User: What surface does the binder cover on this target, a transcriptional regulator from Ignavibacteria? The binder is a 67-residue minibinder.

Target sequence: MNDLISIDRTLNIIFSDPVLVKVICSMYENYLTVNDIANLLDLDNSSVEAHLSSLFQMNLVKKSKHSNGDHYTIVNPKICDSILMLRDSIYQTTVKSNCSNKS

Starting binder sequence: SRRRALERALRRAREIIKQLPPGARRRFAKGMHEFIVAILPDELSEEEVERLEREFEQVVREVDAEQ

Here is the predicted structure of the unmutated complex.
Amino acid sequence: MNDLISIDRTLNIIFSDPVLVKVICSMYENYLTVNDIANLLDLDNSSVEAHLSSLFQMNLVKKSKHSNGDHYTIVNPKICDSILMLRDSIYQTTVKSNCSNKS
Amino acid sequence: SRRRALERALRRAREIIKQLPPGARRRFAKGMHEFIVAILPDELSEEEVERLEREFEQVVREVDAEQ
């Protein structure tokens, strides 16, 4: 049996980096190249590559080799659904408490 | 082991749930359960999935009772 499930580390990273969530959800039911993701999200290729590296370390994405380059997708599409559920529970609280009092 | 990792996840979830308003606690706990099941496909038995669900529900009940 492998190491400890790093659930809490994964959640902390996902919620602290909203771009990572966008990268995850862009691969929902899609196989995309780095260029595809970068264009879709208006990001540099190097930024997308860094985010994909993090997602590989968390076992959240898989890679498929094609003649025109590597394509990436999420290992389990239910991961996206669950992340959105977690964010909804937290965002509902934080959005309401973010009332402006600035002049 | 997996069981110890799951128990650590439950303990960490309790810490977060304590910081949530009561209306968000159950939804967060459900999201945690769904996430763990999604990242461990075919590694948890049906019994383990159901047990984990009940354990997250119990954490919410305990936090509600403490507040």

Advisor: It covers a mostly helical patch, where stretches near both ends of the target chain present a mix of hydrophobic and polar side chains. All structures and outcomes here are computed by modelling, not measured. The starting binder has no reliably predicted placement, and each new design builds on the best design so far.

User: Characterise the binding outcome of p.Glu34Asp.

Advisor: Improved binding is predicted, so the substitution stays. The binder now settles onto the target, with Asp34, in its second helix, just grazing target Ser82. The shorter side chain keeps its charge and may fit more easily, though so faint a contact explains little.

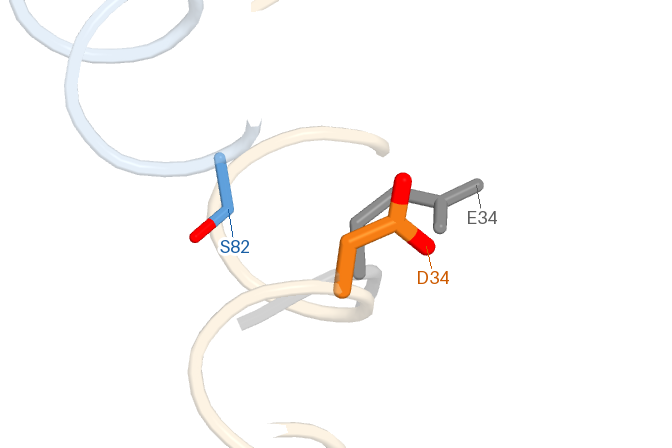
Binder p.Glu34Asp beside target Ser82, with the old side chain gray, the new one orange and target residues blue. Only one of the repeated predictions is pictured each time, with dashes for its possible hydrogen bonds; the text follows the consensus of the predictions, so the two can differ.

User: Give me a call on p.Leu6Val: keep, cut, or indifferent?

Advisor: Indifferent; predicted binding is about flat, and Leu6 remains. In the binder's first helix, the leucine only brushes target Ile7, while the shorter valine makes no consistent contact. That touch seems to matter little.

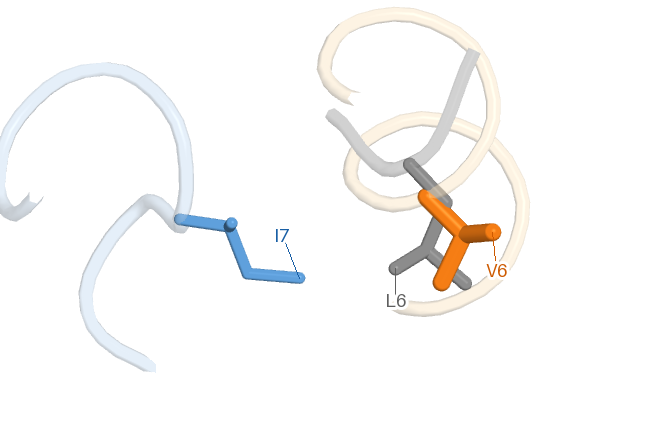
Binder p.Leu6Val with target Ile7.

User: Should p.Gly31Ala be considered a gain-of-binding variant?

Advisor: No, it is predicted to lose binding, so Gly31 stays. This second-helix glycine lies lightly against target Ser82, Met85 and Leu86, and with alanine the binder has no dependable placement. The helices probably approach too closely for even an added methyl group.

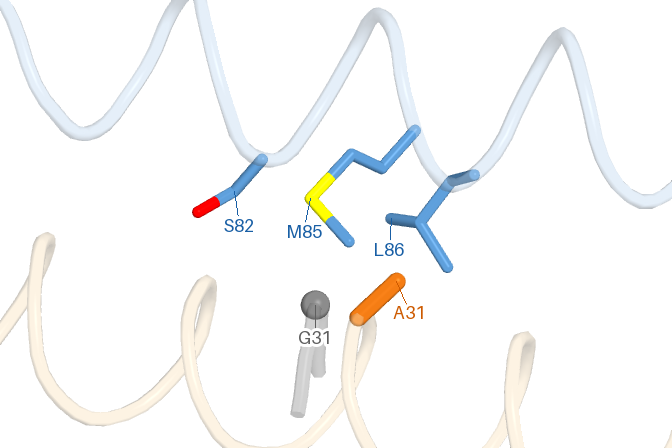
Binder p.Gly31Ala with target Ser82, Met85 and Leu86.

User: Tell me plainly whether p.Leu20Val helps or harms binding.

Advisor: It harms predicted binding and is dropped. From a binder loop, Leu20 skims target Ser89, Ile90 and Thr93; with valine, the docking becomes uncertain. The shorter, beta-branched side chain may support the loop less well, but those light contacts don't establish a cause.

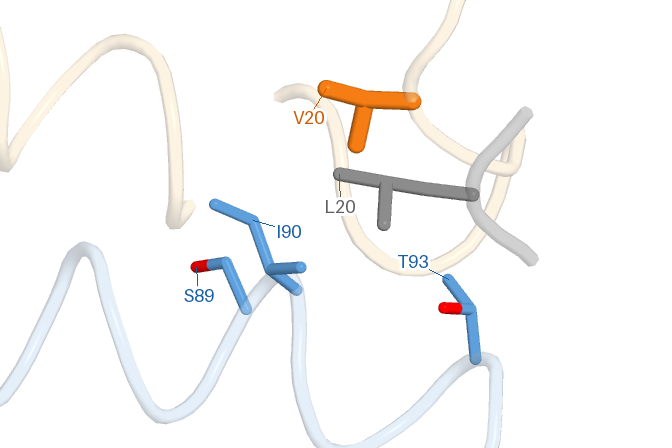
Binder p.Leu20Val with target Ser89, Ile90 and Thr93.

User: Is the p.Arg27Lys variant worth pursuing for binding?

Advisor: Yes, it is predicted to bind better and becomes the best design so far. In the binder's second helix, Arg27 rests on target Met85, whereas lysine lies against both Met85 and Ser89. Binder Ala24 also meets Ser89, while Pro21 leaves target Thr93. Lysine keeps the positive charge, and its slimmer tip may let the helix sit more snugly.

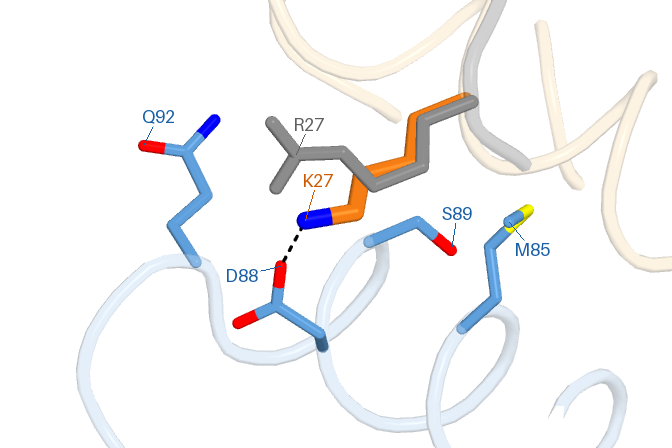
Binder p.Arg27Lys with target Met85, Asp88, Ser89 and Gln92.

User: Explain what p.Arg12Phe/p.Gln19Arg does to binding.

Advisor: It greatly enhances predicted binding, and both substitutions carry forward. In the binder's first helix, Arg12 hydrogen-bonds to target Asn12, whereas phenylalanine spreads against target Asp8, Leu11 and Asn12. Neither residue at binder position 19 makes a lasting contact. Binder Pro21 regains target Thr93, and Ala24 leaves Ser89. Burying the aromatic ring is a plausible explanation, but neither substitution is assessed alone.

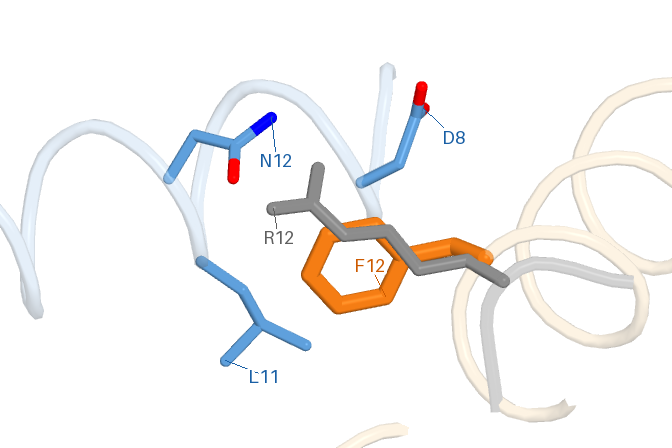
Binder p.Arg12Phe with target Asp8, Leu11 and Asn12.

User: How would you characterise the outcome of p.Lys27Glu?

Advisor: Severely impaired binding is predicted, so Lys27 stays. In the best design so far, it lies against target Met85 and Ser89 and forms a salt bridge with Asp88. Glutamate only grazes Met85. Binder Lys30 also loses Met85, although Phe12 picks up target Phe15. A negative charge near Asp88 probably turns attraction into repulsion.

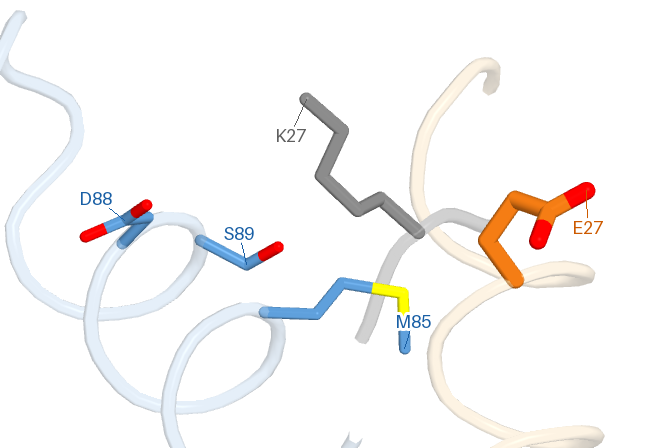
Binder p.Lys27Glu with target Met85, Asp88 and Ser89.

User: Keep, cut, or indifferent on p.Gly31Leu?

Advisor: Cut; predicted binding worsens sharply. Glycine's close approach to target Ser82, Met85 and Leu86 gives way to an unsettled complex. As with alanine, there appears to be no room for a side chain, even one that is hydrophobic like Met85 and Leu86.

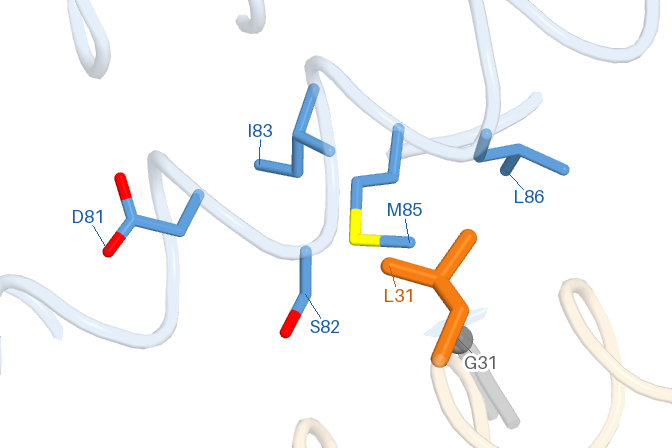
Binder p.Gly31Leu with target Asp81, Ser82, Ile83, Met85 and Leu86.

User: Does p.Phe28Tyr count as a gain-of-binding variant?

Advisor: Yes, it gains predicted binding and becomes the best design so far. From the binder's second helix, either ring nestles against target Leu86, Ser89 and Ile90. Binder Arg2 and Ala5 newly reach target Ile5. Tyrosine preserves the aromatic packing and may shift the binder a little, but its hydroxyl has no evident hydrogen-bond partner on the target.

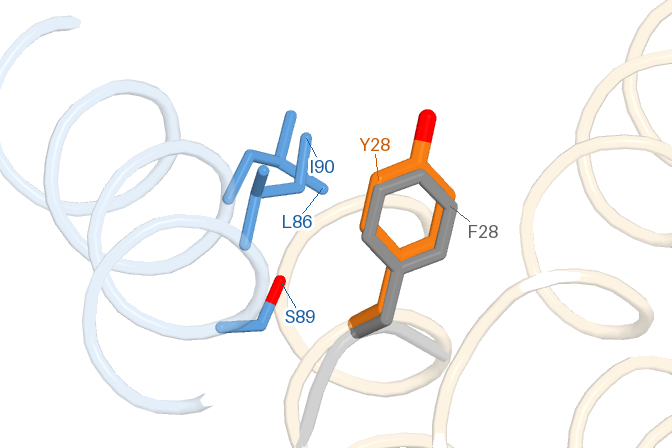
Binder p.Phe28Tyr with target Leu86, Ser89 and Ile90.

User: Plainly, does p.Glu43Phe help or harm?

Advisor: It harms predicted binding badly and is discarded. Glu43 sits in a binder loop with no persistent target contact, yet phenylalanine leaves the docking unresolved. Contacts don't explain this; an exposed loop may simply suit a charged residue better than a hydrophobic ring.

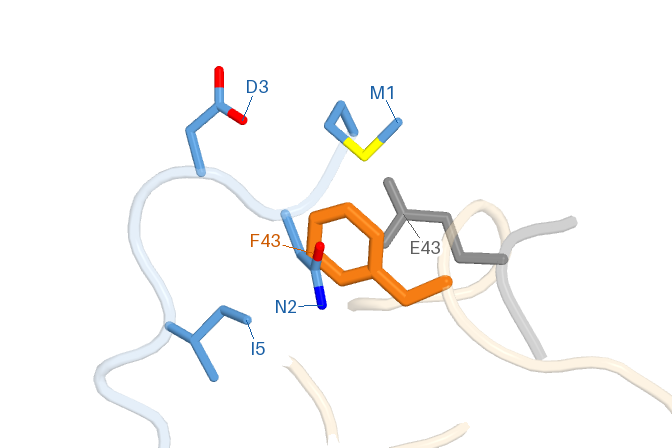
Binder p.Glu43Phe, overlaid on the earlier design's pose, with target Met1, Asn2, Asp3 and Ile5.

User: Is p.Phe12Gln/p.Tyr28Ile worth pursuing?

Advisor: No, it is predicted to bind far worse. Binder Phe12 covers target Asp8, Leu11 and Asn12, and Tyr28 covers Leu86, Ser89 and Ile90. With both rings replaced, no convincing complex emerges. Lost aromatic packing is a likely cause, though this design cannot apportion the blame.

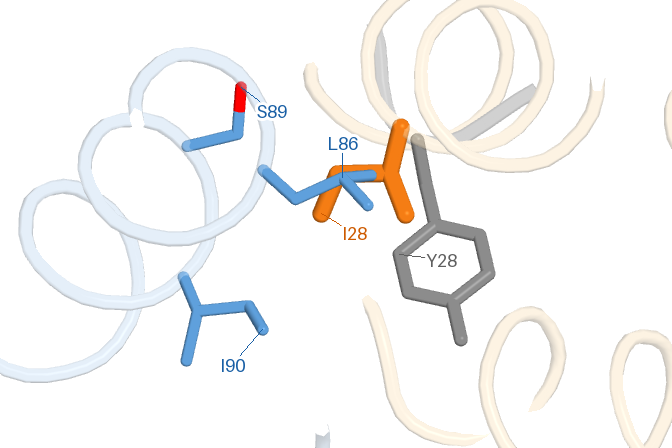
Binder p.Tyr28Ile with target Leu86, Ser89 and Ile90.

User: Explain the effect of p.Glu43Tyr on binding.

Advisor: It strongly impairs predicted binding, so Glu43 stays. The glutamate has no regular target partner, but tyrosine, like phenylalanine, leaves the binder without a trustworthy placement. A hydroxyl is no remedy, which suggests that the ring or the lost charge unsettles this loop.

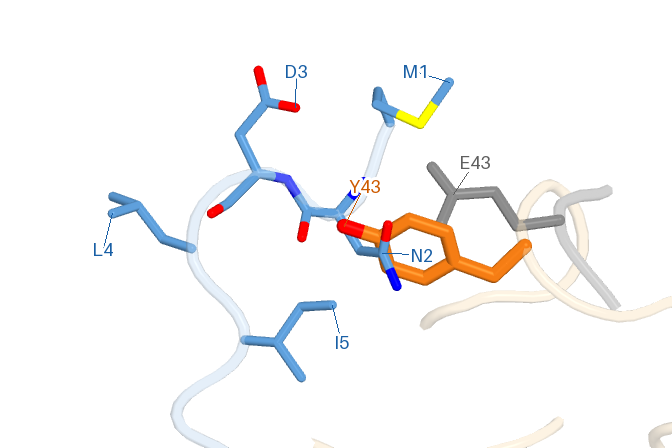
Binder p.Glu43Tyr, overlaid on the earlier design's pose, with target Met1, Asn2, Asp3, Leu4 and Ile5.

User: Characterise the binding outcome of p.Tyr28Ile alone.

Advisor: Heavily impaired binding is predicted, and Tyr28 is retained. Its packing against target Leu86, Ser89 and Ile90 gives way to uncertain docking, even with binder Phe12 present. Isoleucine is hydrophobic, but probably lacks the reach and flat face needed here. This substitution could account for the earlier paired loss, leaving the effect of p.Phe12Gln unknown.

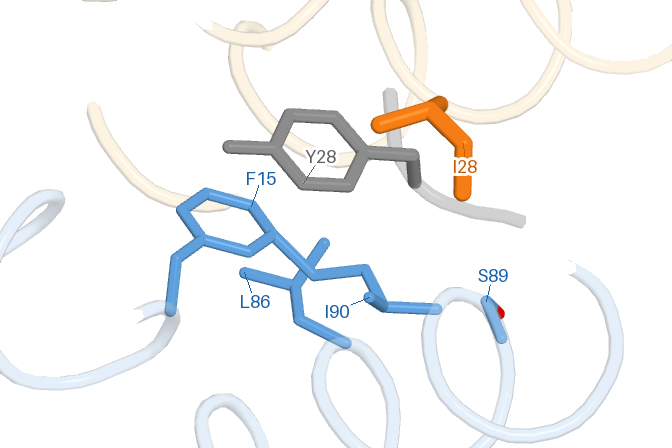
Binder p.Tyr28Ile with target Phe15, Leu86, Ser89 and Ile90.

User: What is your call on p.Phe35Pro?

Advisor: Cut; predicted binding falls steeply. From the binder's second helix, Phe35 sits among target Ile7, Thr10, Leu11 and Ile83, bridging both ends of the target chain. With proline, the binder finds no clear position. Proline removes the ring and cannot donate a helical backbone hydrogen bond, so both packing and helix shape may suffer.

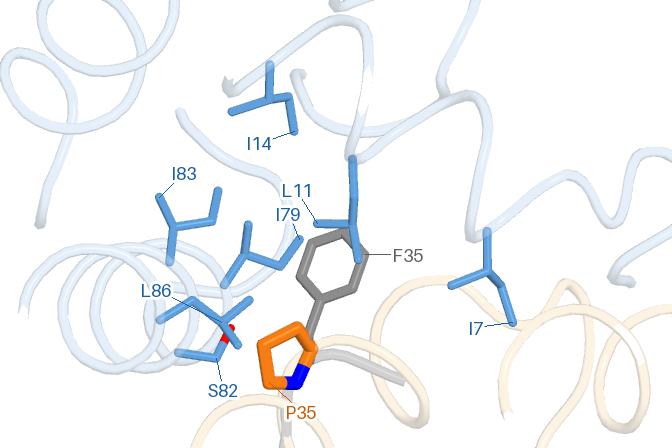
Binder p.Phe35Pro, overlaid on the earlier design's pose, with target Ile7, Leu11, Ile14, Ile79, Ser82, Ile83 and Leu86.

User: Should p.Tyr28Trp/p.Glu43Gln be considered a gain-of-binding variant?

Advisor: No, it is predicted to lose much binding, and neither substitution is kept. Tryptophan meets target Leu86, Ser89 and Ile90 just as tyrosine does, and Gln43, like glutamate, has no stable contact. Elsewhere, binder Arg8 gains a salt bridge with target Asp8, and Ile39 reaches target Leu60. However, binder Arg2 and Ala5 leave target Ile5, and Phe12 leaves Asp8. The larger ring may displace the binder, or the loop may need its charge; the effects cannot be separated.

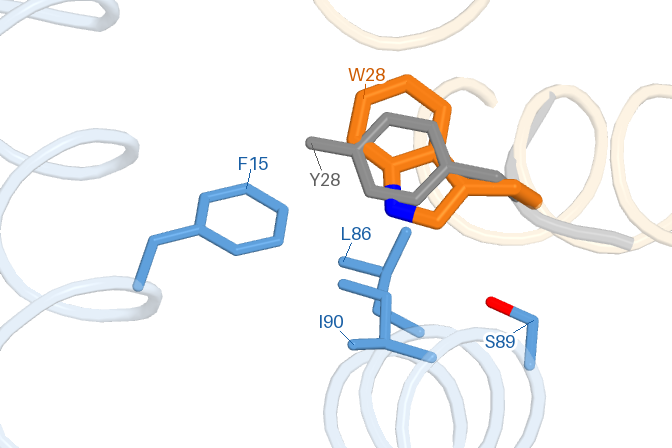
Binder p.Tyr28Trp with target Phe15, Leu86, Ser89 and Ile90.

User: Tell me plainly whether p.Lys27Tyr helps or harms.

Advisor: It harms predicted binding, so lysine remains. Both side chains rest on target Met85 and Ser89, but binder Arg2 and Ala5 lose target Ile5, and Phe35 loses Thr10. Given the arginine and glutamate results, this position seems to prefer a slender, positive side chain near target Asp88.

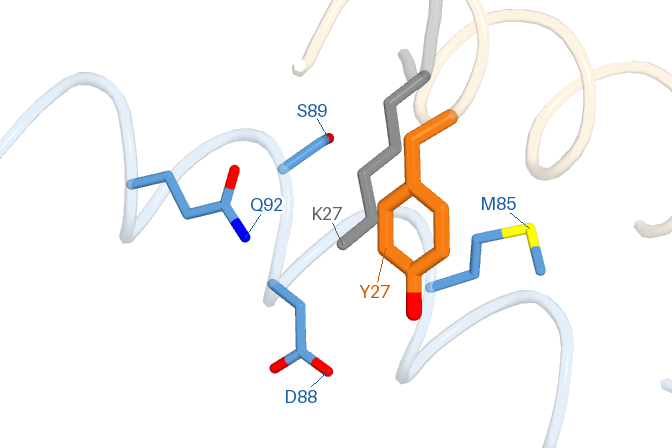
Binder p.Lys27Tyr with target Met85, Asp88, Ser89 and Gln92.

User: Is the p.Ile39Tyr variant worth pursuing for binding?

Advisor: Yes, it is predicted to bind better and becomes the best design so far. In the binder's second helix, Ile39 leans on target Ile79. Tyrosine instead lies against target Ile7 and Leu60, and hydrogen-bonds to Thr10 and the backbone of Met58. A hydrophobic ring with a polar tip seems well matched to this mixed surface. Binder Arg8 also gains a salt bridge with target Asp8. Binder Arg2 and Ala5 lose target Ile5, and Phe35 loses Thr10, so those contacts appear dispensable.

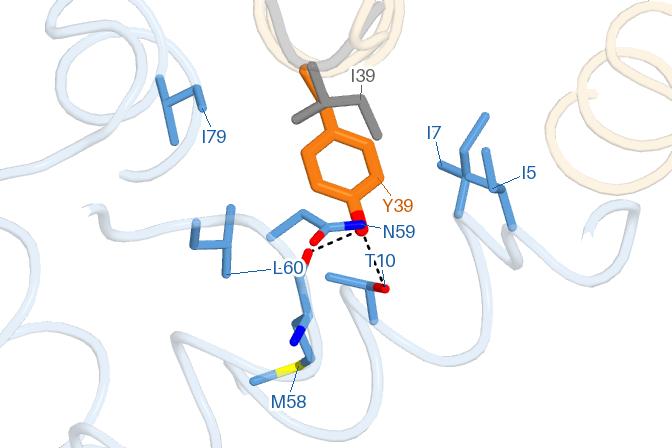
Binder p.Ile39Tyr with target Ile5, Ile7, Thr10, Met58, Asn59, Leu60 and Ile79.

User: Explain what p.Ala9Met/p.Asp34Thr does to binding.

Advisor: It drastically impairs predicted binding, and both substitutions are dropped. Ala9, in the binder's first helix, sits against target Ile7, while Asp34 brushes target Ser82 and Met85. The variant has no reliable placement. Methionine may crowd Ile7, or beta-branched, uncharged threonine may suit the second helix poorly, but neither is isolated.

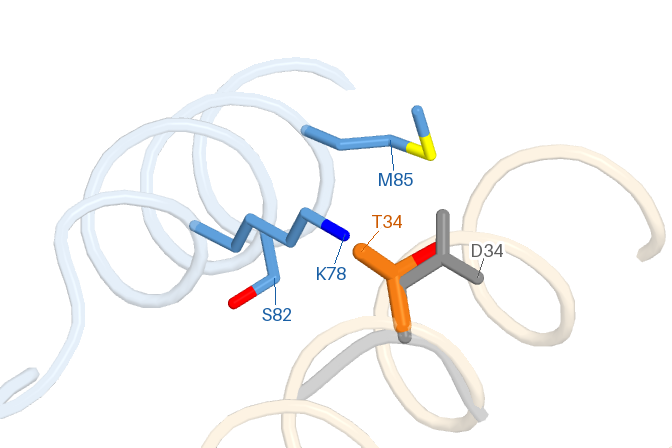
Binder p.Asp34Thr, overlaid on the earlier design's pose, with target Lys78, Ser82 and Met85.

User: Which design is best overall?

Advisor: The one carrying p.Arg12Phe/p.Gln19Arg/p.Arg27Lys/p.Phe28Tyr/p.Glu34Asp/p.Ile39Tyr. It is predicted to bind far better than the start, with a confidently modelled interface.

Final binder sequence: SRRRALERALRFAREIIKRLPPGARRKYAKGMHDFIVAYLPDELSEEEVERLEREFEQVVREVDAEQ

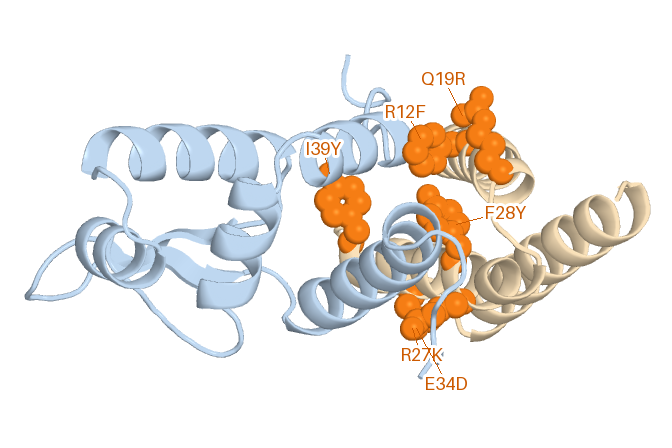
The whole final complex, with the target pale blue, the binder pale orange and side chains that differ from the start as orange spheres.

User: What does this target want from a binder?

Advisor: The predictions favor aromatic side chains over its hydrophobic patches. Binder Phe12 covers target Leu11 and its neighbors, Tyr28 covers Leu86 and Ile90, and Phe35 sits among Ile7, Leu11, Ile79 and Ile83. Tyr39 adds packing along with hydrogen bonds to target Thr10 and the Met58 backbone. Binder Met32 and Ile36 fill out this hydrophobic center, though neither is varied here.

At the edges, the modelled interface favors positive residues, with binder Arg8 pairing with target Asp8 and Lys27 lying along target Met85 and Ser89, near Asp88. Close approaches appear to need small residues: glycine at binder position 31 and, less certainly, alanine at 9. Aspartate is preferred to glutamate at 34.

On the binder, the predictions argue against alanine or leucine at 31, glutamate or tyrosine at 27, isoleucine at 28, proline at 35 and valine at 20. They also disfavor phenylalanine or tyrosine in place of Glu43, even though that residue makes no lasting contact with the target.